Side-chain changes in a minibinder designed against a Rhizobium DUF982 protein

The target was a DUF982 domain-containing protein from Rhizobium.

Target sequence: MNQERVEFSEFILWEVPVFIRIGSGVRETIDGPREALEHLLNRWPAERGQQYESAKAACRLSVQHYGSLEEARDSFLSAAREAGVLA

Starting binder sequence: SLERIVRKARRIRRNIKRLRRRSSSSSSQRIAEIRKLIKELKKLIKEFKDFFKENGGSGDDDFSDETYSIMLNYMRTLLAKLRYALAAAQ

The predicted pose of the binder on its target:
């Protein structure tokens, strides 16, 4: 496994996190697009619309260094608002 | 080594996340934990800068100027988060 690629995407963080709460769970801080993408893919509520799809695409591009970090955060924020998980 | 620096940075990030999850008003124990993490992270940033001075620019694609900038920004972002948490706890 290429350590540099894994470490690189892991080390890209937003200065201002996005706070979410899924269901009755604890409030979580999402600090960057890799963490956001993991939540979108593995932990997201079943109600999934256009903002969800846009956030997945934007976060994927950002972790691959092709997209804007700010655009990924904005898209994730919009997806979190769409899903009603903003905390 | 770079691997040791990365391990320490990951541990500090986990501790920052734990501090955020603990909903509490300001306390001397919480302040002491934050100050300890700030000290550790400042030391780690220095260790990383020294590591780059010794090993950077060798033509090794695994440790480029871009990688240095990304990791340095990562650790500085963690430091900013800790400083914000310290101010909020005081």
């Amino acid at each position: 496994m290429n350590q540099e690629r894994v470490e690189f995407s892991e080390f890209i963080l937003w200065e201002v996190p996005v706070f979410i709460r899924i269901g009755s769970g604890v409030r979580e801080t999402i600090d960057g697009p890799r963490e956001a993408l993991e939540h979108l893919l593995n932990r997201w509520p079943a109600e999934r619309g256009q903002q969800y799809e846009s956030a997945k695409a934007a976060c994927r591009l950002s972790v691959q260094h092709y997209g804007s970090l700010e655009e990924a955060r904005d898209s994730f924020l919009s997806a979190a608002r769409e899903a009603g998980v903003l905390a | 080594s770079l691997e040791r620096i990365v391990r320490k940075a990951r541990r500090i990030r986990r501790n920052i996340k734990r501090l955020r999850r603990r909903s509490s008003s300001s306390s001397s124990q919480r302040i002491a934990e934050i100050r300890k993490l700030i000290k550790e992270l400042k030391k780690l940033i220095k260790e990383f800068k020294d590591f780059f001075k010794e090993n950077g620019g060798s033509g090794d694609d695994d440790f480029s100027d871009e990688t240095y900038s990304i990791m340095l920004n990562y650790m500085r972002t963690l430091l900013a988060k800790l400083r914000y948490a310290l101010a909020a706890a005081q």

All structures and binding effects described here were computed, and none was measured.

The first mutant of the binder, with histidine in place of Arg10 and aspartate in place of Tyr74, was predicted to bind less well. Arg10 had formed a salt bridge with target Glu10, and Tyr74 had rested against target Phe11 and Leu13. No reliable bound arrangement emerged, perhaps because a carboxylate suited that hydrophobic surface poorly.

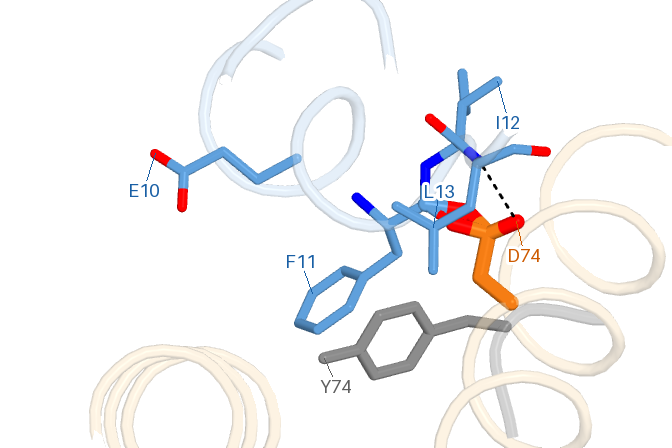
Aspartate (orange) in place of binder Tyr74 (gray), with target residues Glu10 to Leu13 (blue). Only one of the repeated predictions is pictured each time, with dashes for its possible hydrogen bonds; a bond that most other predictions lack is treated as absent in the text.

The computed consequence of valine in place of Arg13 and methionine in place of Thr67 was weaker binding. Arg13 had paired with target Asp31 and Glu35, which valine could not do, and Thr67 had lain against target Glu4. This mutant also could not be placed with confidence, leaving its contacts unknown.

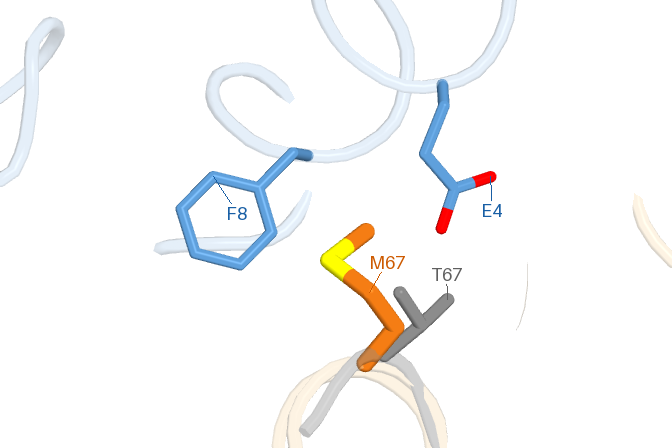
Methionine in place of Thr67, overlaid on the parent's pose near target Glu4 and Phe8.

Modeling suggested that tryptophan in place of Lys81 tightened binding greatly. The lysine's salt bridge to target Asp31 gave way to packing against Leu13 and Asp31, while a hydrogen bond to the target's Glu15 backbone persisted. The broad indole probably covered this partly hydrophobic patch better. Elsewhere, new contacts included binder Arg10 with target Phe11 and binder Ser64 with target Glu4. This mutant became the parent sequence.

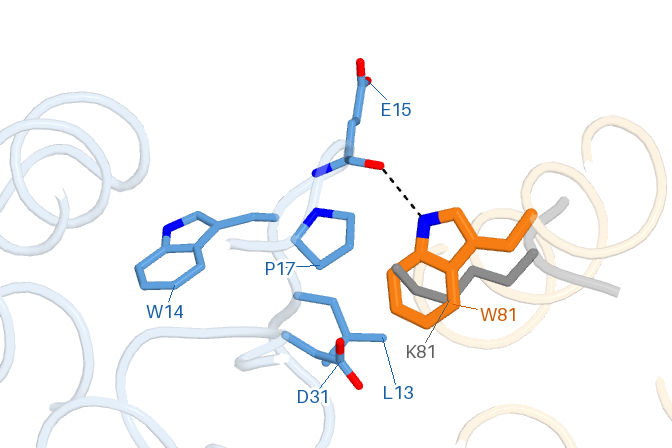
Tryptophan in place of Lys81, with target Leu13, Glu15 and Asp31.

Aspartate in place of Glu66, together with glutamine in place of Tyr74, was predicted to impair binding severely. Glu66 had hydrogen-bonded to target Asn2 and formed a salt bridge with Arg5. No dependable complex was obtained, as in the earlier mutant that exchanged the ring at position 74 for a small polar group.

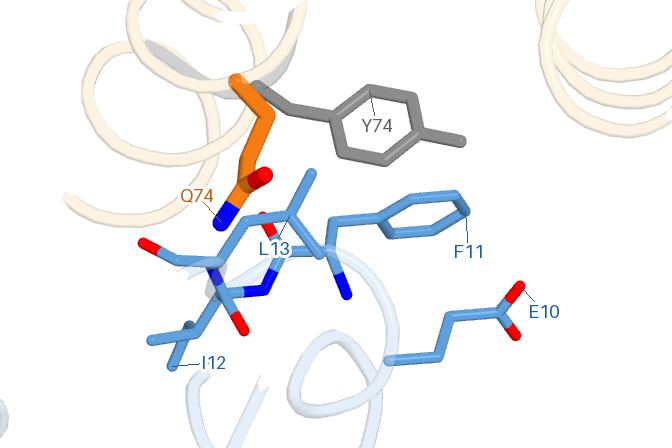
Glutamine in place of Tyr74, overlaid on the parent's pose near target Phe11 and Leu13.

With aspartate in place of Lys17, the predicted result was weakened binding. Lys17 had hydrogen-bonded to the side chain and backbone of target Thr29 and paired with Asp31 and Glu35. Aspartate lost all of these and set a negative charge beside Asp31, presumably turning attraction into repulsion. Binder Val6 and Arg10 also left target Phe11.

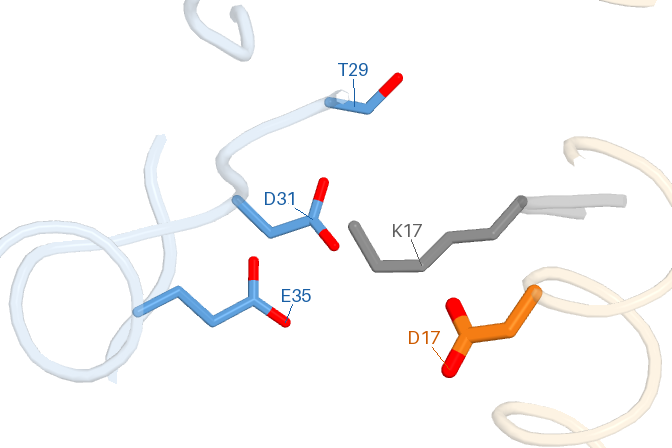
Aspartate in place of Lys17, with target Thr29, Asp31 and Glu35.

The modeled complex indicated that lysine in place of Arg13 and glutamine in place of Ser64 loosened binding. Lysine kept the charge but only grazed the target, giving up the salt bridges to Asp31 and Glu35 and a hydrogen bond to the Glu10 backbone. Glutamine dropped the serine's hydrogen bond to target Glu4. Either loss could have been responsible.

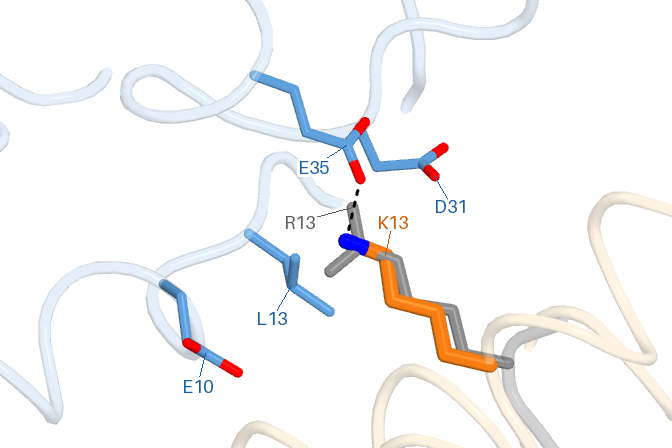
Lysine in place of Arg13, with target Glu10, Leu13, Asp31 and Glu35.

Histidine in place of Arg10, combined with phenylalanine in place of Met71, was expected to impair binding greatly. Histidine still touched target Phe11 but made no salt bridge with Glu10. Phenylalanine reached only target Phe11, whereas the flexible methionine had also reached Phe8, so the added ring apparently bought no better fit.

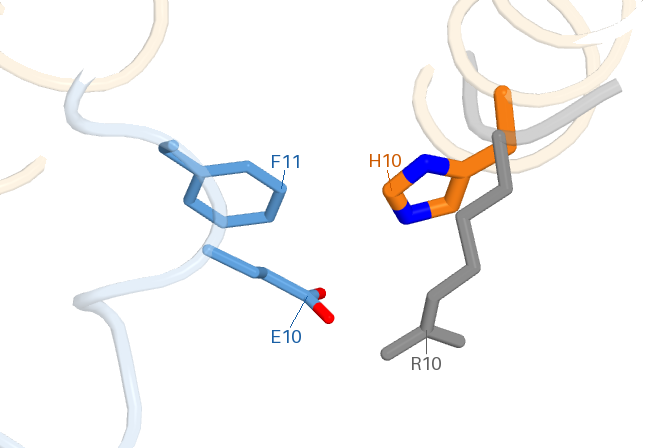
Histidine in place of Arg10, with target Glu10 and Phe11.

The computed effect of isoleucine in place of Arg20 and threonine in place of Ile70 was much weaker binding. Arg20 had hydrogen-bonded to target Thr29 and paired with Asp31, whereas the new isoleucine lay against target Phe19. Ile70 had spanned target Arg5, Phe8 and Phe11, but the smaller threonine retained only Phe11. Both polar and hydrophobic contacts were thus sacrificed.

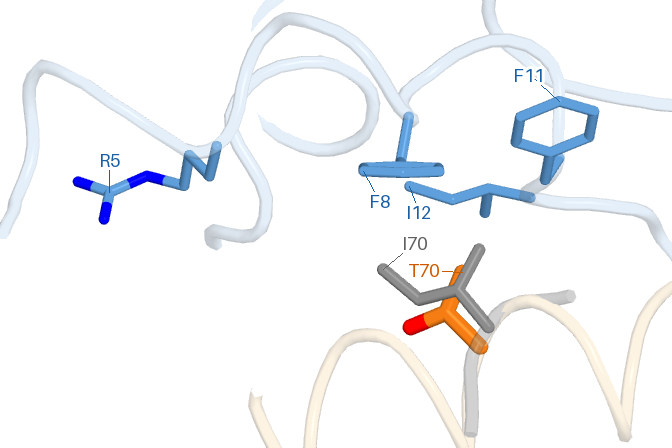
Threonine in place of Ile70, with target Arg5, Phe8, Phe11 and Ile12.

In the model, valine in place of Met71 and methionine in place of Trp81 loosened binding markedly. Valine, probably too short, kept target Phe11 but lost Phe8. Methionine preserved the packing on target Leu13 and Asp31 but not the hydrogen bond to the Glu15 backbone. Their separate costs could not be resolved.

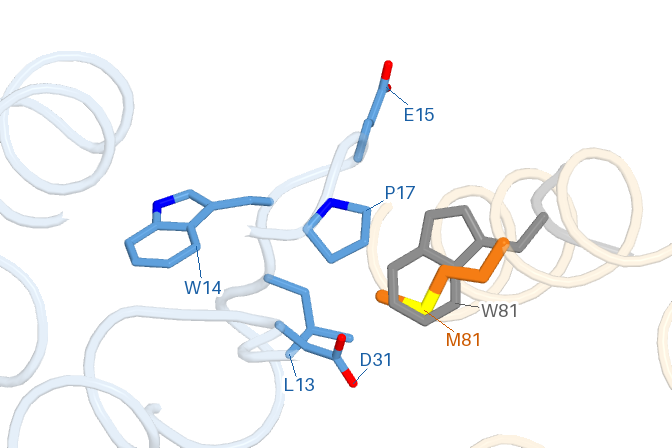
Methionine in place of Trp81, with target Leu13, Glu15 and Asp31.

Arginine in place of Lys17 was predicted to leave binding about the same. It retained the salt bridges to target Asp31 and Glu35 while losing the hydrogen bonds to Thr29. Taken with the aspartate mutant, this suggested that positive charge mattered more here than those bonds. The parent sequence kept its lysine.

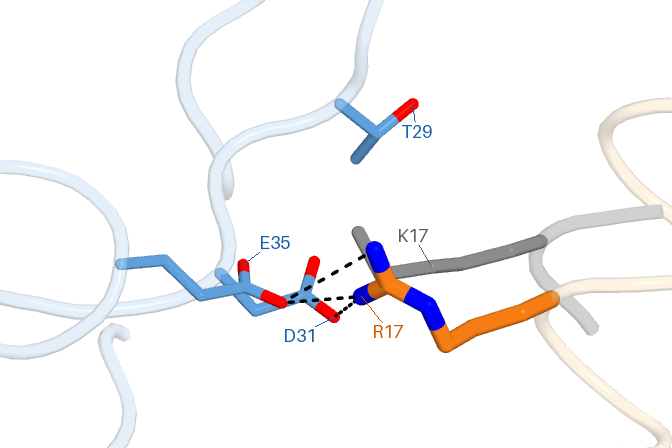
Arginine in place of Lys17, with target Thr29, Asp31 and Glu35.

For lysine in place of Val6 and histidine in place of Arg13, the predicted consequence was stronger binding. The long lysine chain lay against target Phe8 as well as Phe11, which valine had already touched. Histidine traded the arginine's salt bridges and backbone hydrogen bond for packing on target Leu13 and Asp31 and a hydrogen bond to Asp31. Wider surface contact may have compensated, although neither change was tested alone. Both entered the parent sequence.

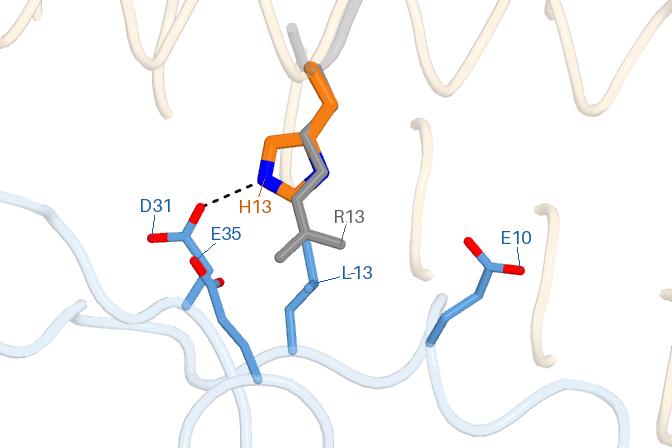
Histidine in place of Arg13, with target Glu10, Leu13, Asp31 and Glu35.

The modeled structure suggested that glutamate in place of Thr67 and leucine in place of Tyr74 loosened binding. Threonine had hydrogen-bonded to target Glu4, whereas glutamate brought a like charge close to it, and binder Ser64 lost its bond to the same residue. Leucine still contacted target Phe11 and Leu13, making repulsion a plausible cause, though loss of the ring may have contributed.

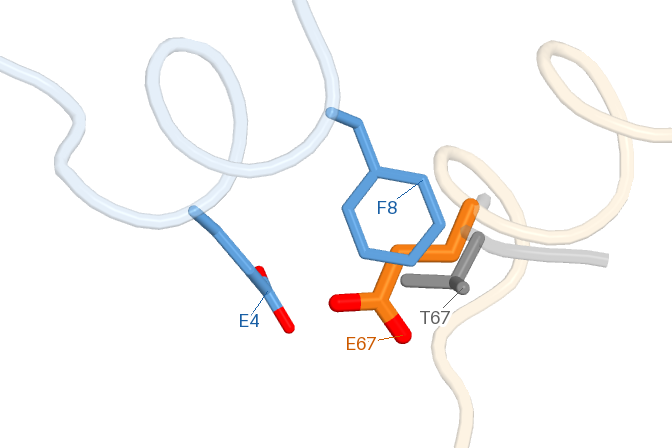
Glutamate in place of Thr67, with target Glu4 and Phe8.

Asparagine in place of Ser64, with histidine in place of Trp81, impaired predicted binding. Asparagine made no lasting contact, and neither it nor binder Thr67 hydrogen-bonded to target Glu4. Histidine held on to the target's Glu15 backbone and Pro17 but, being smaller than tryptophan, no longer covered Leu13 and Asp31.

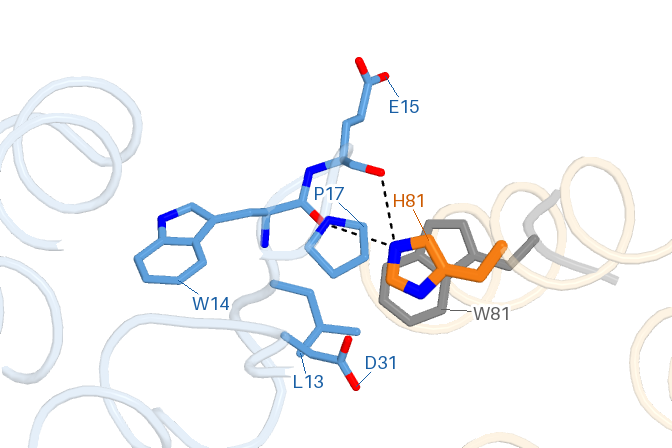
Histidine in place of Trp81, with target Leu13, Glu15, Pro17 and Asp31.

Introducing tyrosine in place of Arg10 and phenylalanine in place of Glu66 led to much weaker computed binding. Tyrosine stayed on target Phe11 but could not replace the salt bridge to Glu10. Phenylalanine removed a like charge near target Glu4 and packed against Glu4, Arg5 and His65, evidently without enough benefit. Binder Lys17 and Arg20 also lost hydrogen bonds to target Thr29.

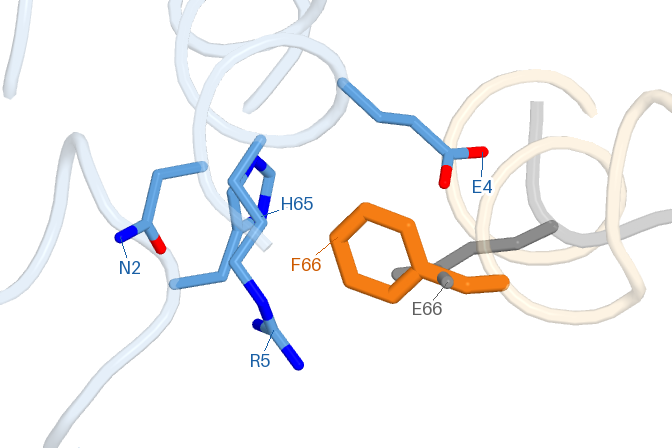
Phenylalanine in place of Glu66, with target Asn2, Glu4, Arg5 and His65.

Modeling indicated that tyrosine in place of Arg10, now with isoleucine in place of Leu78, loosened binding. Position 78 only brushed target Leu13 with either side chain. Tyrosine lost the salt bridge to target Glu10 and scarcely reached Phe11, so the removal of arginine seemed the likelier cause.

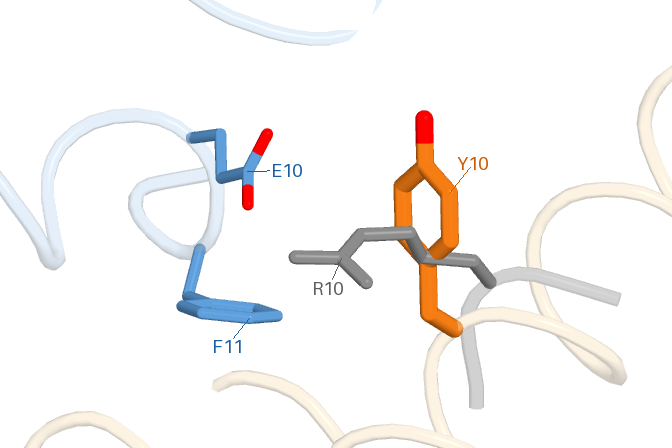
Tyrosine in place of Arg10, with target Glu10 and Phe11.

Phenylalanine in place of Tyr74 and arginine in place of Tyr84 were together predicted to improve binding. Phenylalanine kept the packing on target Phe11 and Leu13, and arginine just reached target Glu15, where tyrosine had made no stable contact. Binder Ile70 and Leu78 gained packing on target Ile12 and Leu13, respectively, but Trp81 lost its contacts with Leu13, Glu15 and Pro17. These mixed shifts did not clearly explain the gain. Both changes were carried into the parent sequence.

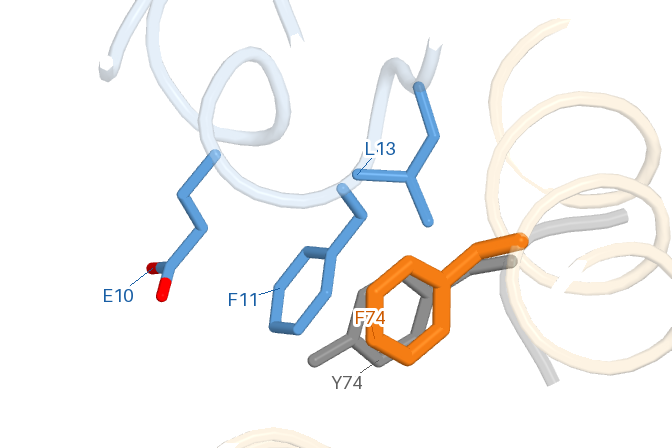
Phenylalanine in place of Tyr74, with target Glu10, Phe11 and Leu13.

The computed consequence of isoleucine in place of Thr77 was essentially unchanged binding. Isoleucine maintained the contact with target Leu13 and added one with Glu15, but nonpolar bulk beside an acidic residue apparently offered little. Threonine was retained.

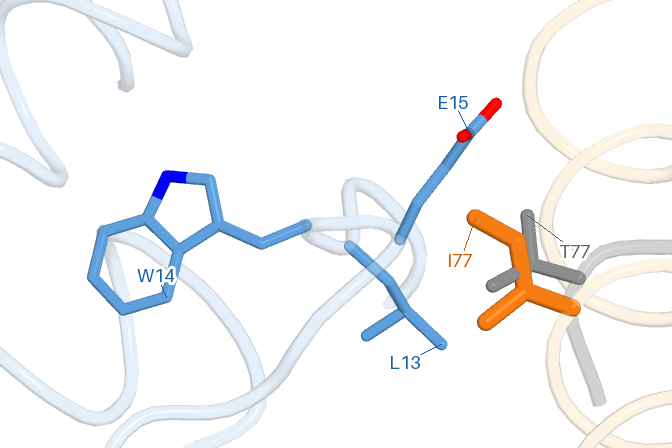
Isoleucine in place of Thr77, with target Leu13, Trp14 and Glu15.

The modeled complex suggested that tryptophan in place of Glu66 loosened binding. In this parent sequence, glutamate hydrogen-bonded to target Asn2 and Tyr66 and paired with Arg5. Tryptophan replaced these bonds with packing on target Glu4, Arg5, Phe8 and His65, and binder Lys17 and Arg20 lost hydrogen bonds to target Thr29. As with phenylalanine, a bulky ring here may have disturbed the fit further along the interface.

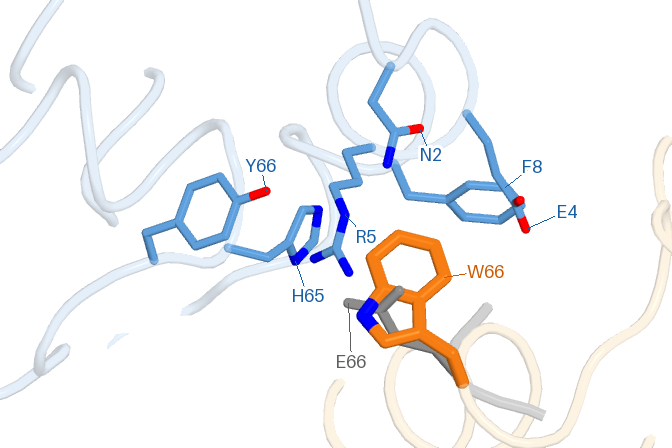
Tryptophan in place of Glu66, with target Asn2, Arg5, Phe8 and Tyr66.

The best design overall carried lysine in place of Val6, histidine in place of Arg13, phenylalanine in place of Tyr74, tryptophan in place of Lys81 and arginine in place of Tyr84. It was predicted to bind far better than the starting design, with a confidently modeled interface.

Final binder sequence: SLERIKRKARRIHRNIKRLRRRSSSSSSQRIAEIRKLIKELKKLIKEFKDFFKENGGSGDDDFSDETYSIMLNFMRTLLAWLRRALAAAQ

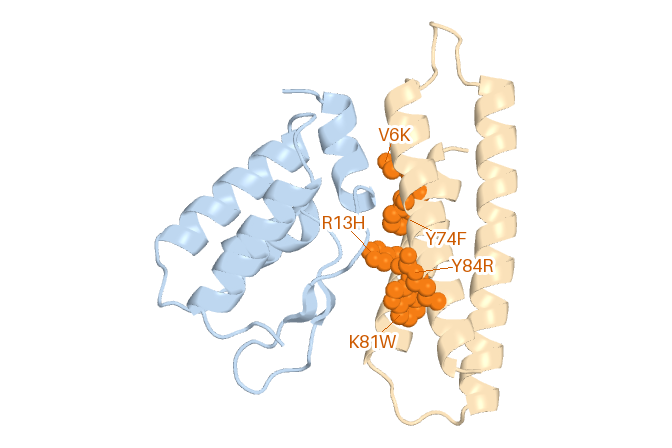
The final complex, with the target pale blue, the binder pale orange and the changed side chains as orange spheres.

The predictions favored a hydrophobic face on the binder's third helix, with Ile70, Met71 and Phe74 covering target Phe8, Phe11, Ile12 and Leu13, supported by Thr77, Leu78 and, from the first helix, Lys6. Tryptophan at 81 gave the only large predicted gain from a single change, although it was not among the final model's main contacts. Around this core, they favored arginine at 10 for target Glu10, and a positive side chain at 17, with Arg20 and His13, for the patch formed by target Thr29, Asp31 and Glu35. Small hydroxyl side chains at 64 and 67 suited target Glu4, and glutamate at 66 suited target Arg5.

The predictions argued against acidic residues at 17 or 67, small polar residues at 70 or 74, aromatic rings at 10 or 66, and replacing Met71 with valine or phenylalanine. Of these warnings, only those against aspartate at 17 and tryptophan at 66 rested on single changes, and the rest were inferred from pairs.